The target is a DUF3168 domain-containing protein from Sphingomonadales.

Target sequence, possibly a single domain: MTLDDFTTTIADAIKSDPEFRSMDMPFHLGIPPADQAGKPMVPCVTLDGLLCIDDKIGTWTGNLNLWGDDMSLSFIQLSQRFLRILDGTSIVQTSGFLSRPEPENAINRSLYPVRFYITA

Starting nanobody, numbered sequentially like the target: QVQLVESGGGLVQAGGSLRLSCAASGATSSVRFYTWFRQAPGKEREFVAAVLSLVPFTTYLPSVKGRFTISRDNAKNTVYLQMSSLKPEDTAVYYCGGEESPLYYTGKSKMYWGQGTQVTVSS

Co-folded model of the target and the binder:
């Protein structure tokens, strides 16, 4: 599995999920794109914090992030759904997610630490 | 460039089973995932199930989860929808779709559609 295959599989899994499909949920590398006022455009999924920890085996870590403007428990339910999507792909190892709201910007975030394997 | 042909529809009594087939041909390597949609008379087309091309990841409309199973046979370039415990509300034309998505950022994709196969579930 290449890094392109990994990111493509995550994007396809998001787009094939009926709820995430109905939200037109985008997937980006890095941070959320910003509008003209500099406010992050949500909802979205991002992948950041990429680290190659063992180049011989091809072990990588990173963070998948779910971003939204819903500060309620409904956002935690959506975050649990994304965890199930990730588990269903079988291409990432994750033990769960961490709630990281940014109330100053009225933005909510769930962070999924992930481990995965890339072949050269 | 991709052609999709559905088969296996018909008339079945409530509680019965059918297996739909979708034969894919042409430039099928460009298809990222396959879908089944359905459309009942006077209603909009409704998502039913999807399966990814690269991994055996599947998704379902909640009302059909546990009753319907999507699968694919890569050797035959064929996608199946196994329907069981059929109800009159499952009556629709079922369409096979294929999505050729750009990688992850625009949301725009090319959709390939079959002609549809009629499923009628009698009470």
């Amino acid at each position: 599995m290449t890094l392109d295959d990994f990111t493509t599989t995550i994007a396809d899994a998001i787009k094939s999920d009926p709820e995430f499909r109905s939200m037109d949920m985008p997937f980006h590398l890095g941070i959320p794109p910003a509008d003209q006022a500099g406010k992050p455009m949500v909802p979205c999924v991002t992948l950041d914090g990429l680290l190659c920890i063992d180049d011989k085996i091809g072990t990588w870590t990173g963070n998948l992030n779910l971003w939204g403007d819903d500060m309620s428990l409904s956002f935690i339910q959506l975050s649990q759904r994304f965890l199930r999507i990730l588990d269903g792909t079988s291409i990432v190892q994750t033990s769960g997610f961490l709630s990281r709201p940014e109330p100053e910007n009225a933005i909510n975030r769930s962070l999924y630490p992930v481990r995965f394997y890339i072949t050269a | 460039q991709v052609q999709l042909v559905e088969s296996g529809g018909g008339l079945v009594q409530a509680g019965g089973s059918l297996r739909l087939s979708c034969a894919a041909s042409g430039a099928t390597s460009s298809v990222r995932f396959y879908t089944w949609f359905r459309q009942a008379p006077g209603k909009e087309r409704e998502f039913v199930a999807a399966v990814l091309s690269l991994v055996p990841f599947t998704t379902y409309l909640p009302s059909v989860k546990g009753r319907f199973t999507i699968s694919r046979d890569n050797a035959k370039n064929t996608v199946y929808l196994q329907m069981s415990s059929l109800k009159p509300e499952d009556t629709a034309v079922y369409y096979c779709g294929g999505e050729e998505s750009p990688l992850y950022y625009t949301g725009k994709s090319k959709m390939y559609w079959g002609q549809g196969t009629q499923v009628t579930v009698s009470s």

All structures and effects here are computed rather than measured, with each effect taken from a comparison of predicted interfaces.

## Mutant 1

The nanobody is changed in CDR3 by p.Gly107Lys + p.Ser109Thr. Gly107 only grazes the target's Lys15, while Ser109 hydrogen-bonds to it. Predicted binding is weaker, so the starting design stays the baseline. Lys107 finds no stable partner, Thr109 lacks the hydrogen bond, and the binder's Leu103 and Tyr104 lose target Thr8 and Leu29, respectively. A positive charge near Lys15 may unsettle the loop, though either mutation could be responsible.

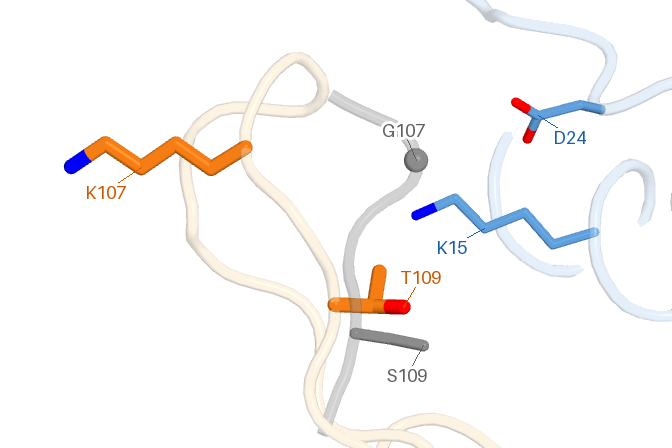
Binder p.Gly107Lys + p.Ser109Thr near target Lys15 and Asp24, with old side chains gray, new ones orange and target residues blue. These views use one predicted model apiece and draw its polar contacts as dashes; only those that persist from model to model count as bonds in the text.

## Mutant 2

In CDR2, p.Phe57Leu + p.Thr59Gln replaces a ring that rests on target Ala13, Ile85, Gly88 and Thr89, and a threonine that hydrogen-bonds to the target's Ser16 backbone and lies against Ser16, Asp17 and Pro18. Computed binding goes down sharply, and the baseline holds. No reliable complex is predicted. Leucine may cover too little surface, or glutamine may be too long for the backbone bond.

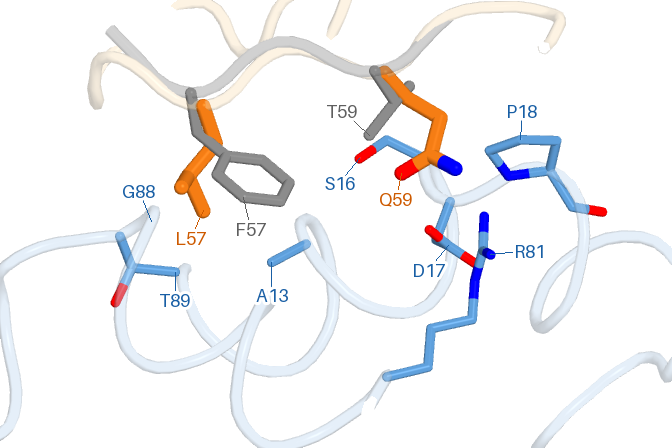
Binder p.Phe57Leu + p.Thr59Gln overlaid on the baseline pose, near target Ala13, Ser16, Pro18 and Thr89.

## Mutant 3

The pair p.Leu54Asn + p.Gly107Ile alters peripheral residues: CDR2's Leu54 brushes target Thr9, and Gly107 brushes target Lys15. This mutant scores far below the baseline and is dropped. Its placement is uncertain, and such light contacts do not explain so large a loss. The loop may need glycine's flexibility.

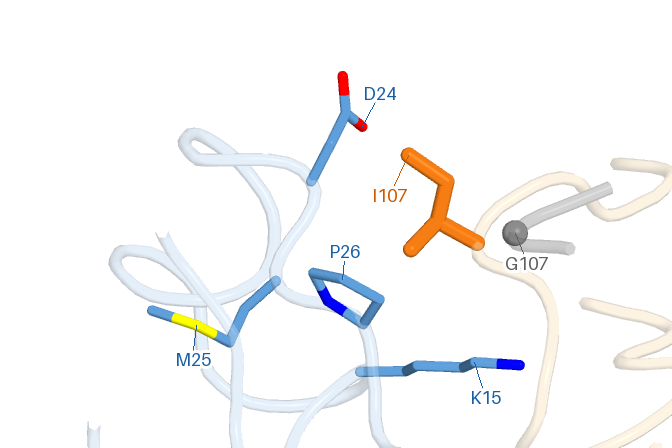
Binder p.Gly107Ile with target Lys15, Asp24, Met25 and Pro26.

## Mutant 4

With p.Gly107Arg + p.Lys108Thr, CDR3 exchanges the glycine near target Lys15 and a lysine with no lasting target contact. The predicted effect is negative, leaving the baseline unchanged. The binding pose is unresolved. Every replacement of Gly107 accompanies a loss, suggesting that large side chains fit poorly there, although none is tested alone.

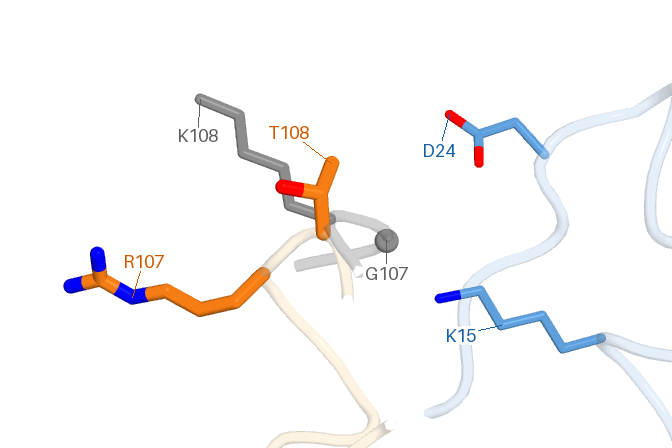
Binder p.Gly107Arg + p.Lys108Thr superimposed on the baseline pose, beside target Lys15 and Asp24.

## Mutant 5

Next is p.Phe33Ser + p.Thr59Ser. CDR1's Phe33 lies across target Asp12, Lys15 and Ser16, and Thr59 bonds to the Ser16 backbone. Predicted binding is much weaker, and neither mutation is kept. The model cannot dock the mutant with confidence. Both serines remove nonpolar bulk, which probably leaves this stretch of target helix poorly covered.

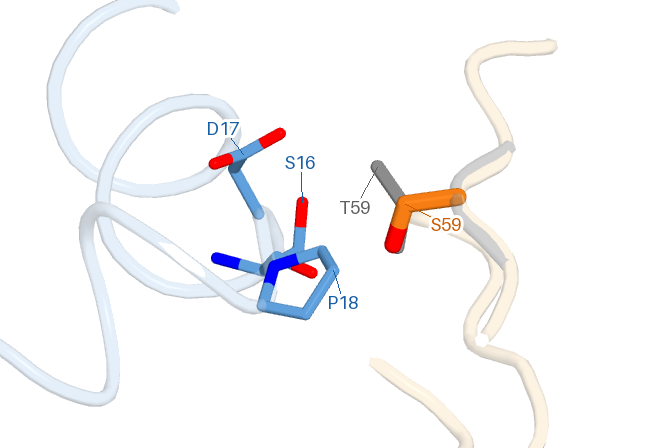
Binder p.Thr59Ser overlaid on the baseline pose, with target Ser16, Asp17 and Pro18.

## Mutant 6

In p.Arg32Ile + p.Tyr104Phe, the original CDR1 arginine contacts target Thr8 and Asp12, forming a salt bridge with the latter, and the tyrosine touches target Leu29. The pair is expected to hurt badly and is set aside. No dependable pose emerges. Isoleucine cannot pair with aspartate's charge, a plausible cause, but the missing tyrosine hydroxyl may matter too.

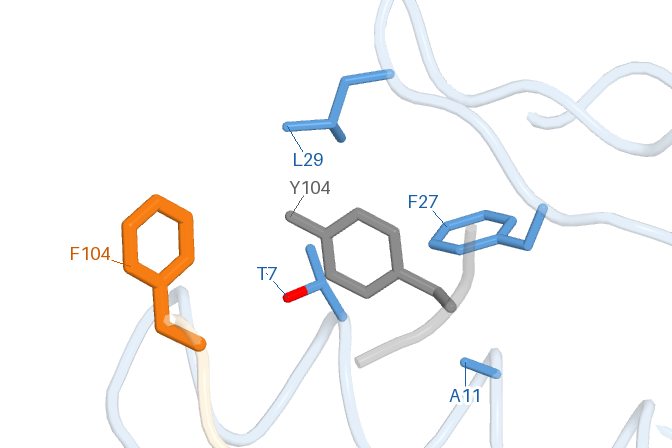
Binder p.Tyr104Phe superimposed on the baseline pose, near target Thr7, Ala11, Phe27 and Leu29.

## Mutant 7

The mutation p.Val55Ile lengthens a CDR2 side chain that sits against target Thr9. Computed binding goes up, and this becomes the baseline. Ile55 keeps Thr9 and also reaches target Thr89 and Ile91. The extra carbon likely fills nonpolar space between them while preserving valine's branching next to the backbone.

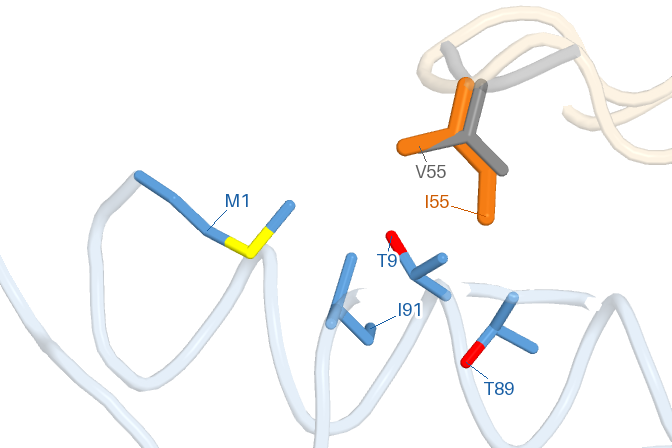
Binder p.Val55Ile among target Met1, Thr9, Thr89 and Ile91.

## Mutant 8

Both sites in p.Leu52Ala + p.Phe57Tyr border target Ala13. Leu52 also contacts target Asp12, and Phe57 meets Ile85, Gly88 and Thr89. The predicted effect is strongly negative, so the Ile55 design remains the baseline. The complex is too uncertain to read contacts from. Alanine may leave a gap over the helix, but its effect cannot be separated from the tyrosine's.

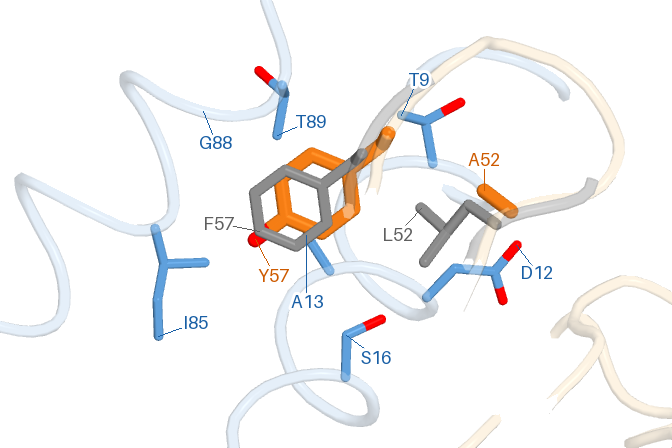
Binder p.Leu52Ala + p.Phe57Tyr with target Asp12, Ala13, Ile85, Gly88 and Thr89.

## Mutant 9

Here the mutations are p.Arg32Asn + p.Thr106Asn. In this baseline, Arg32 hydrogen-bonds to target Thr8 and forms its salt bridge with Asp12, while CDR3's Thr106 has no consistent partner. The mutant scores well below the baseline and is discarded. It has no trustworthy pose. Short, neutral asparagine cannot reproduce the salt bridge, making position 32 the likelier cause.

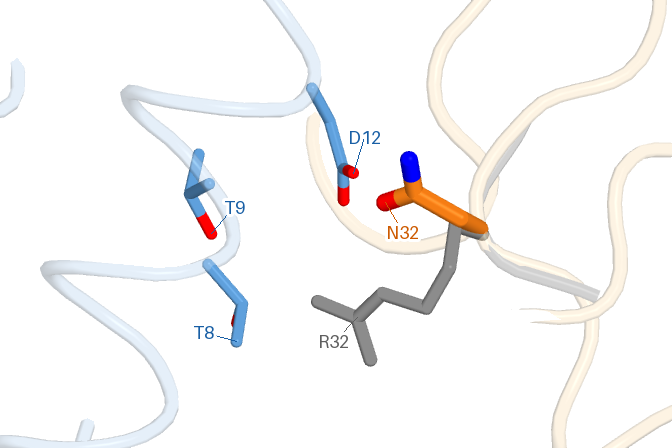
Binder p.Arg32Asn overlaid on the baseline pose, with target Thr8, Thr9 and Asp12.

## Mutant 10

The combination p.Ile55Thr + p.Tyr104Asp changes the isoleucine against target Thr9, Thr89 and Ile91 and the ring against target Phe27 and Leu29. Computed binding goes down steeply, and the baseline stands. The binder's position is unclear. Smaller, more polar side chains probably suit these largely nonpolar patches poorly.

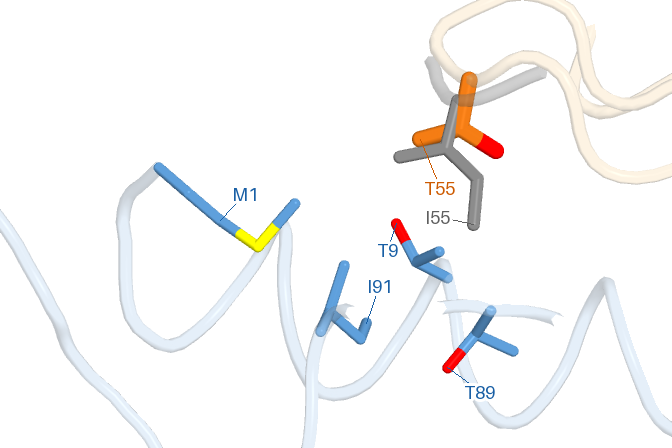
Binder p.Ile55Thr superimposed on the baseline pose, near target Thr9, Thr89 and Ile91.

## Mutant 11

On its own, p.Phe57Trp enlarges the ring that contacts target Ala13, Ile85, Gly88 and Thr89. Predicted binding is far weaker, so Phe57 stays. No convincing pose is found. Tryptophan's double ring is presumably too bulky for this spot between target helices.

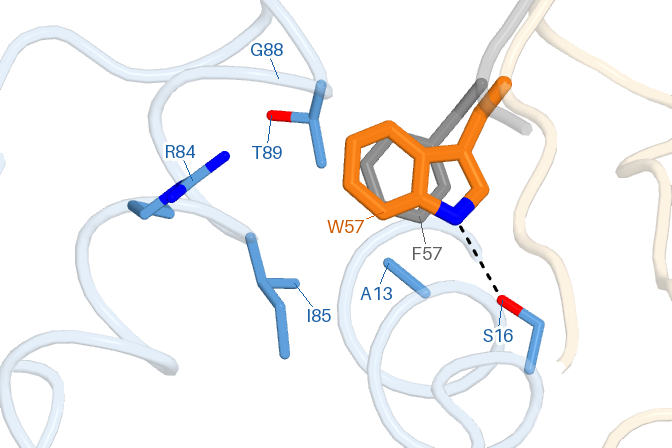
Binder p.Phe57Trp with target Ala13, Ile85, Gly88 and Thr89.

## Mutant 12

In p.Phe33Ile + p.Ser101Gly, the outgoing phenylalanine covers target Asp12, Lys15 and Ser16, and the CDR3 serine now only skims Lys15. The predicted effect is positive, and both mutations join the baseline. Ile33 touches the same residues, while Gly101 makes no stable contact, so the contacts do not explain the gain. Isoleucine may fit more snugly, or glycine may let CDR3 relax.

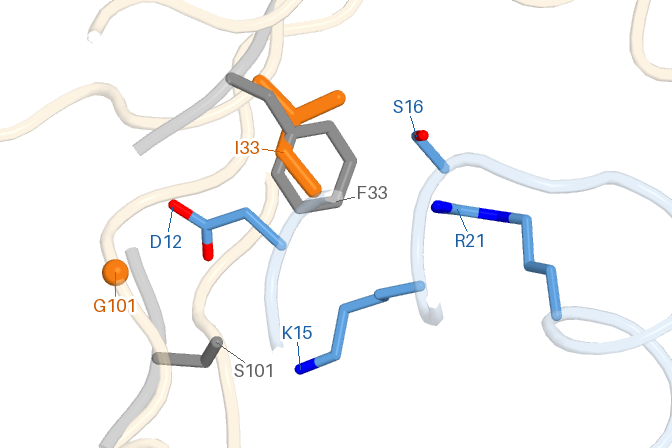
Binder p.Phe33Ile + p.Ser101Gly near target Asp12, Lys15, Ser16 and Arg21.

## Mutant 13

The pair p.Phe57Tyr + p.Met111Ile adds a hydroxyl to the ring on target Ala13, Ile85, Gly88 and Thr89, and replaces a CDR3 methionine that grazes target Arg21. It scores above the baseline and takes its place.

Tyr57 keeps its contacts except Ile85, and Ile111 still only grazes Arg21. The binder's Ile33 loses target Ser16, but Pro102 gains target Ala11 and Asp12, and Tyr104 gains Ala11. CDR3 may be settling closer to the helix, though neither mutation can take sole credit. Tyrosine's acceptance here points to Ala52 as the problem in mutant 8, with the caveat that the backgrounds differ.

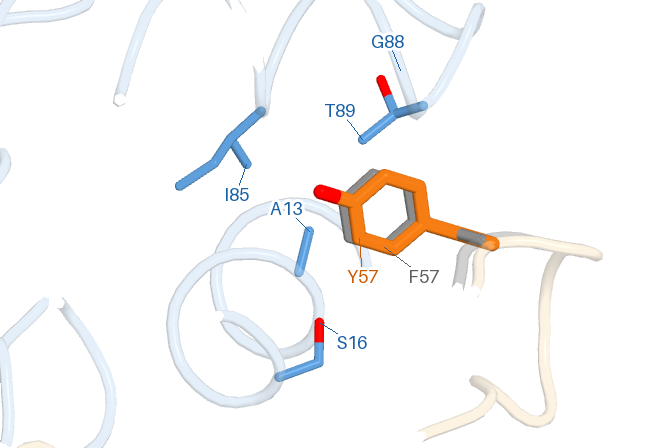
Binder p.Phe57Tyr with target Ala13, Ile85, Gly88 and Thr89.

## Mutant 14

With p.Gly101Arg + p.Ser109Glu, charges replace CDR3 residues that lightly touch target Asp12 and Lys15, respectively. The change is expected to hurt and is not carried forward. Despite the opposite charges nearby, neither new side chain finds a steady partner. The binder's Pro102 loses target Lys15, and Tyr104 loses its hydrogen bond to target Thr7 and its backbone bond with Phe27. The larger residues may distort the loop.

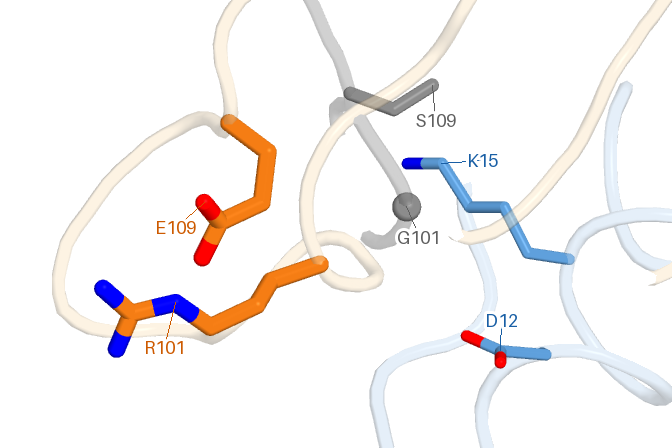
Binder p.Gly101Arg + p.Ser109Glu beside target Asp12 and Lys15.

## Mutant 15

The mutations p.Arg32Met + p.Ile55Leu replace the salt-bridge partner of target Asp12 and the isoleucine against target Thr9, Thr89 and Ile91. Computed binding goes down heavily, and the baseline is retained. The pose cannot be established. Methionine is long but uncharged, so the lost salt bridge is again a suspect, though leucine's different branching could contribute.

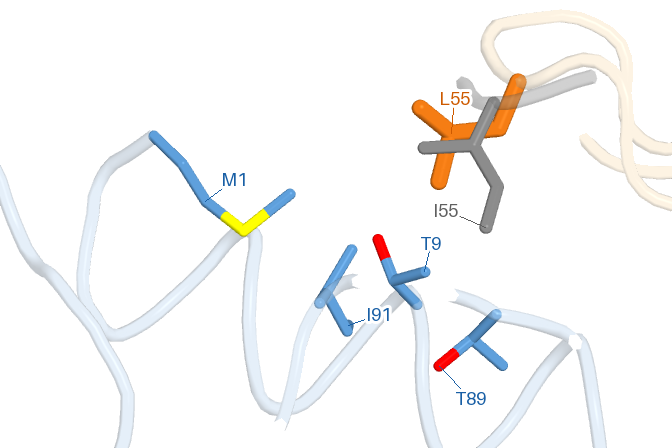
Binder p.Ile55Leu overlaid on the baseline pose, with target Thr9, Thr89 and Ile91.

## Mutant 16

In p.Thr59Ser + p.Gly101Gln, the original threonine lies against target Ser16 and bonds to its backbone, and the glycine brushes target Asp12. Predicted binding is much weaker, so the baseline is unchanged.

Ser59 keeps the hydrogen bond but not the packing, and Gln101 only skims target Lys15. The binder's Leu54 gains target Asp5, but Pro102 loses target Ala11, Lys108 loses Asp24, and Tyr104 loses its backbone bond with Phe27. Threonine's methyl may matter, and, as in mutant 14, a long residue at 101 may displace CDR3.

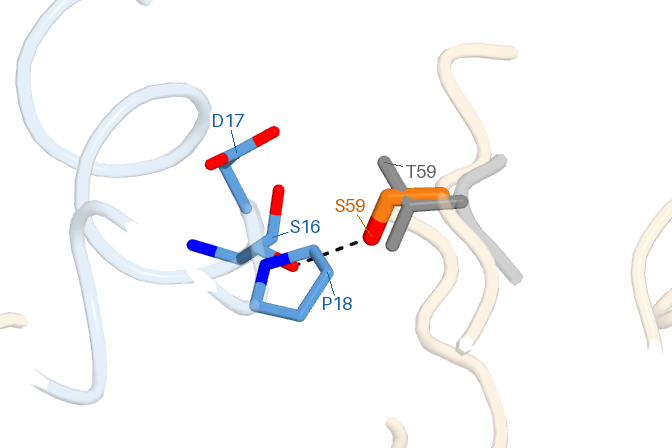
Binder p.Thr59Ser with target Ser16, Asp17 and Pro18.

## Overall best design

Mutant 13 is the best design, carrying p.Phe33Ile + p.Val55Ile + p.Phe57Tyr + p.Ser101Gly + p.Met111Ile. It scores far above the starting nanobody, with a confidently predicted interface.

Final sequence: QVQLVESGGGLVQAGGSLRLSCAASGATSSVRIYTWFRQAPGKEREFVAAVLSLIPYTTYLPSVKGRFTISRDNAKNTVYLQMSSLKPEDTAVYYCGGEEGPLYYTGKSKIYWGQGTQVTVSS

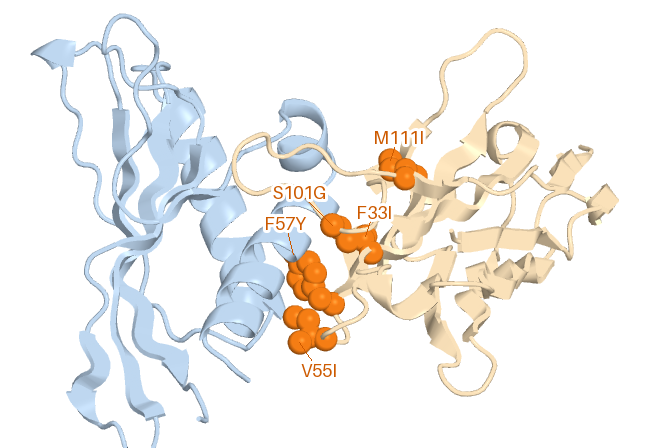
The whole final complex, with the target pale blue, the binder pale orange and side chains that differ from the start as orange spheres.

## What the predictions favor

The predictions favor close coverage of the target helix running from Thr7 to Ser16. On the binder, this means a positive Arg32 for target Asp12, nonpolar Ile33 and Leu52 over the helix, and Thr59 offering both a hydroxyl and packing to target Ser16. Branched Ile55 bridges target Thr9, Thr89 and Ile91, and a single aromatic ring at 57 covers target Ala13, Gly88 and Thr89.

In the final model, CDR3's Pro102 rests on target Ala11, Asp12 and Lys15, while Tyr104 hydrogen-bonds to target Thr7 and Thr8 and pairs its backbone with Phe27. Glycine suits binder positions 101 and 107, the latter bonding to target Lys15 through its backbone. Target Arg21 is met by the binder's Glu99 salt bridge and by framework Phe37 and Phe47, none of which is varied.

The predictions disfavor tryptophan at binder position 57, neutral residues at 32, large side chains at 101 or 107, and small or polar replacements for the packing residues. Only the preferences for isoleucine over valine at 55 and phenylalanine over tryptophan at 57 come from single mutations; the rest are inferred from pairs and modelled contacts.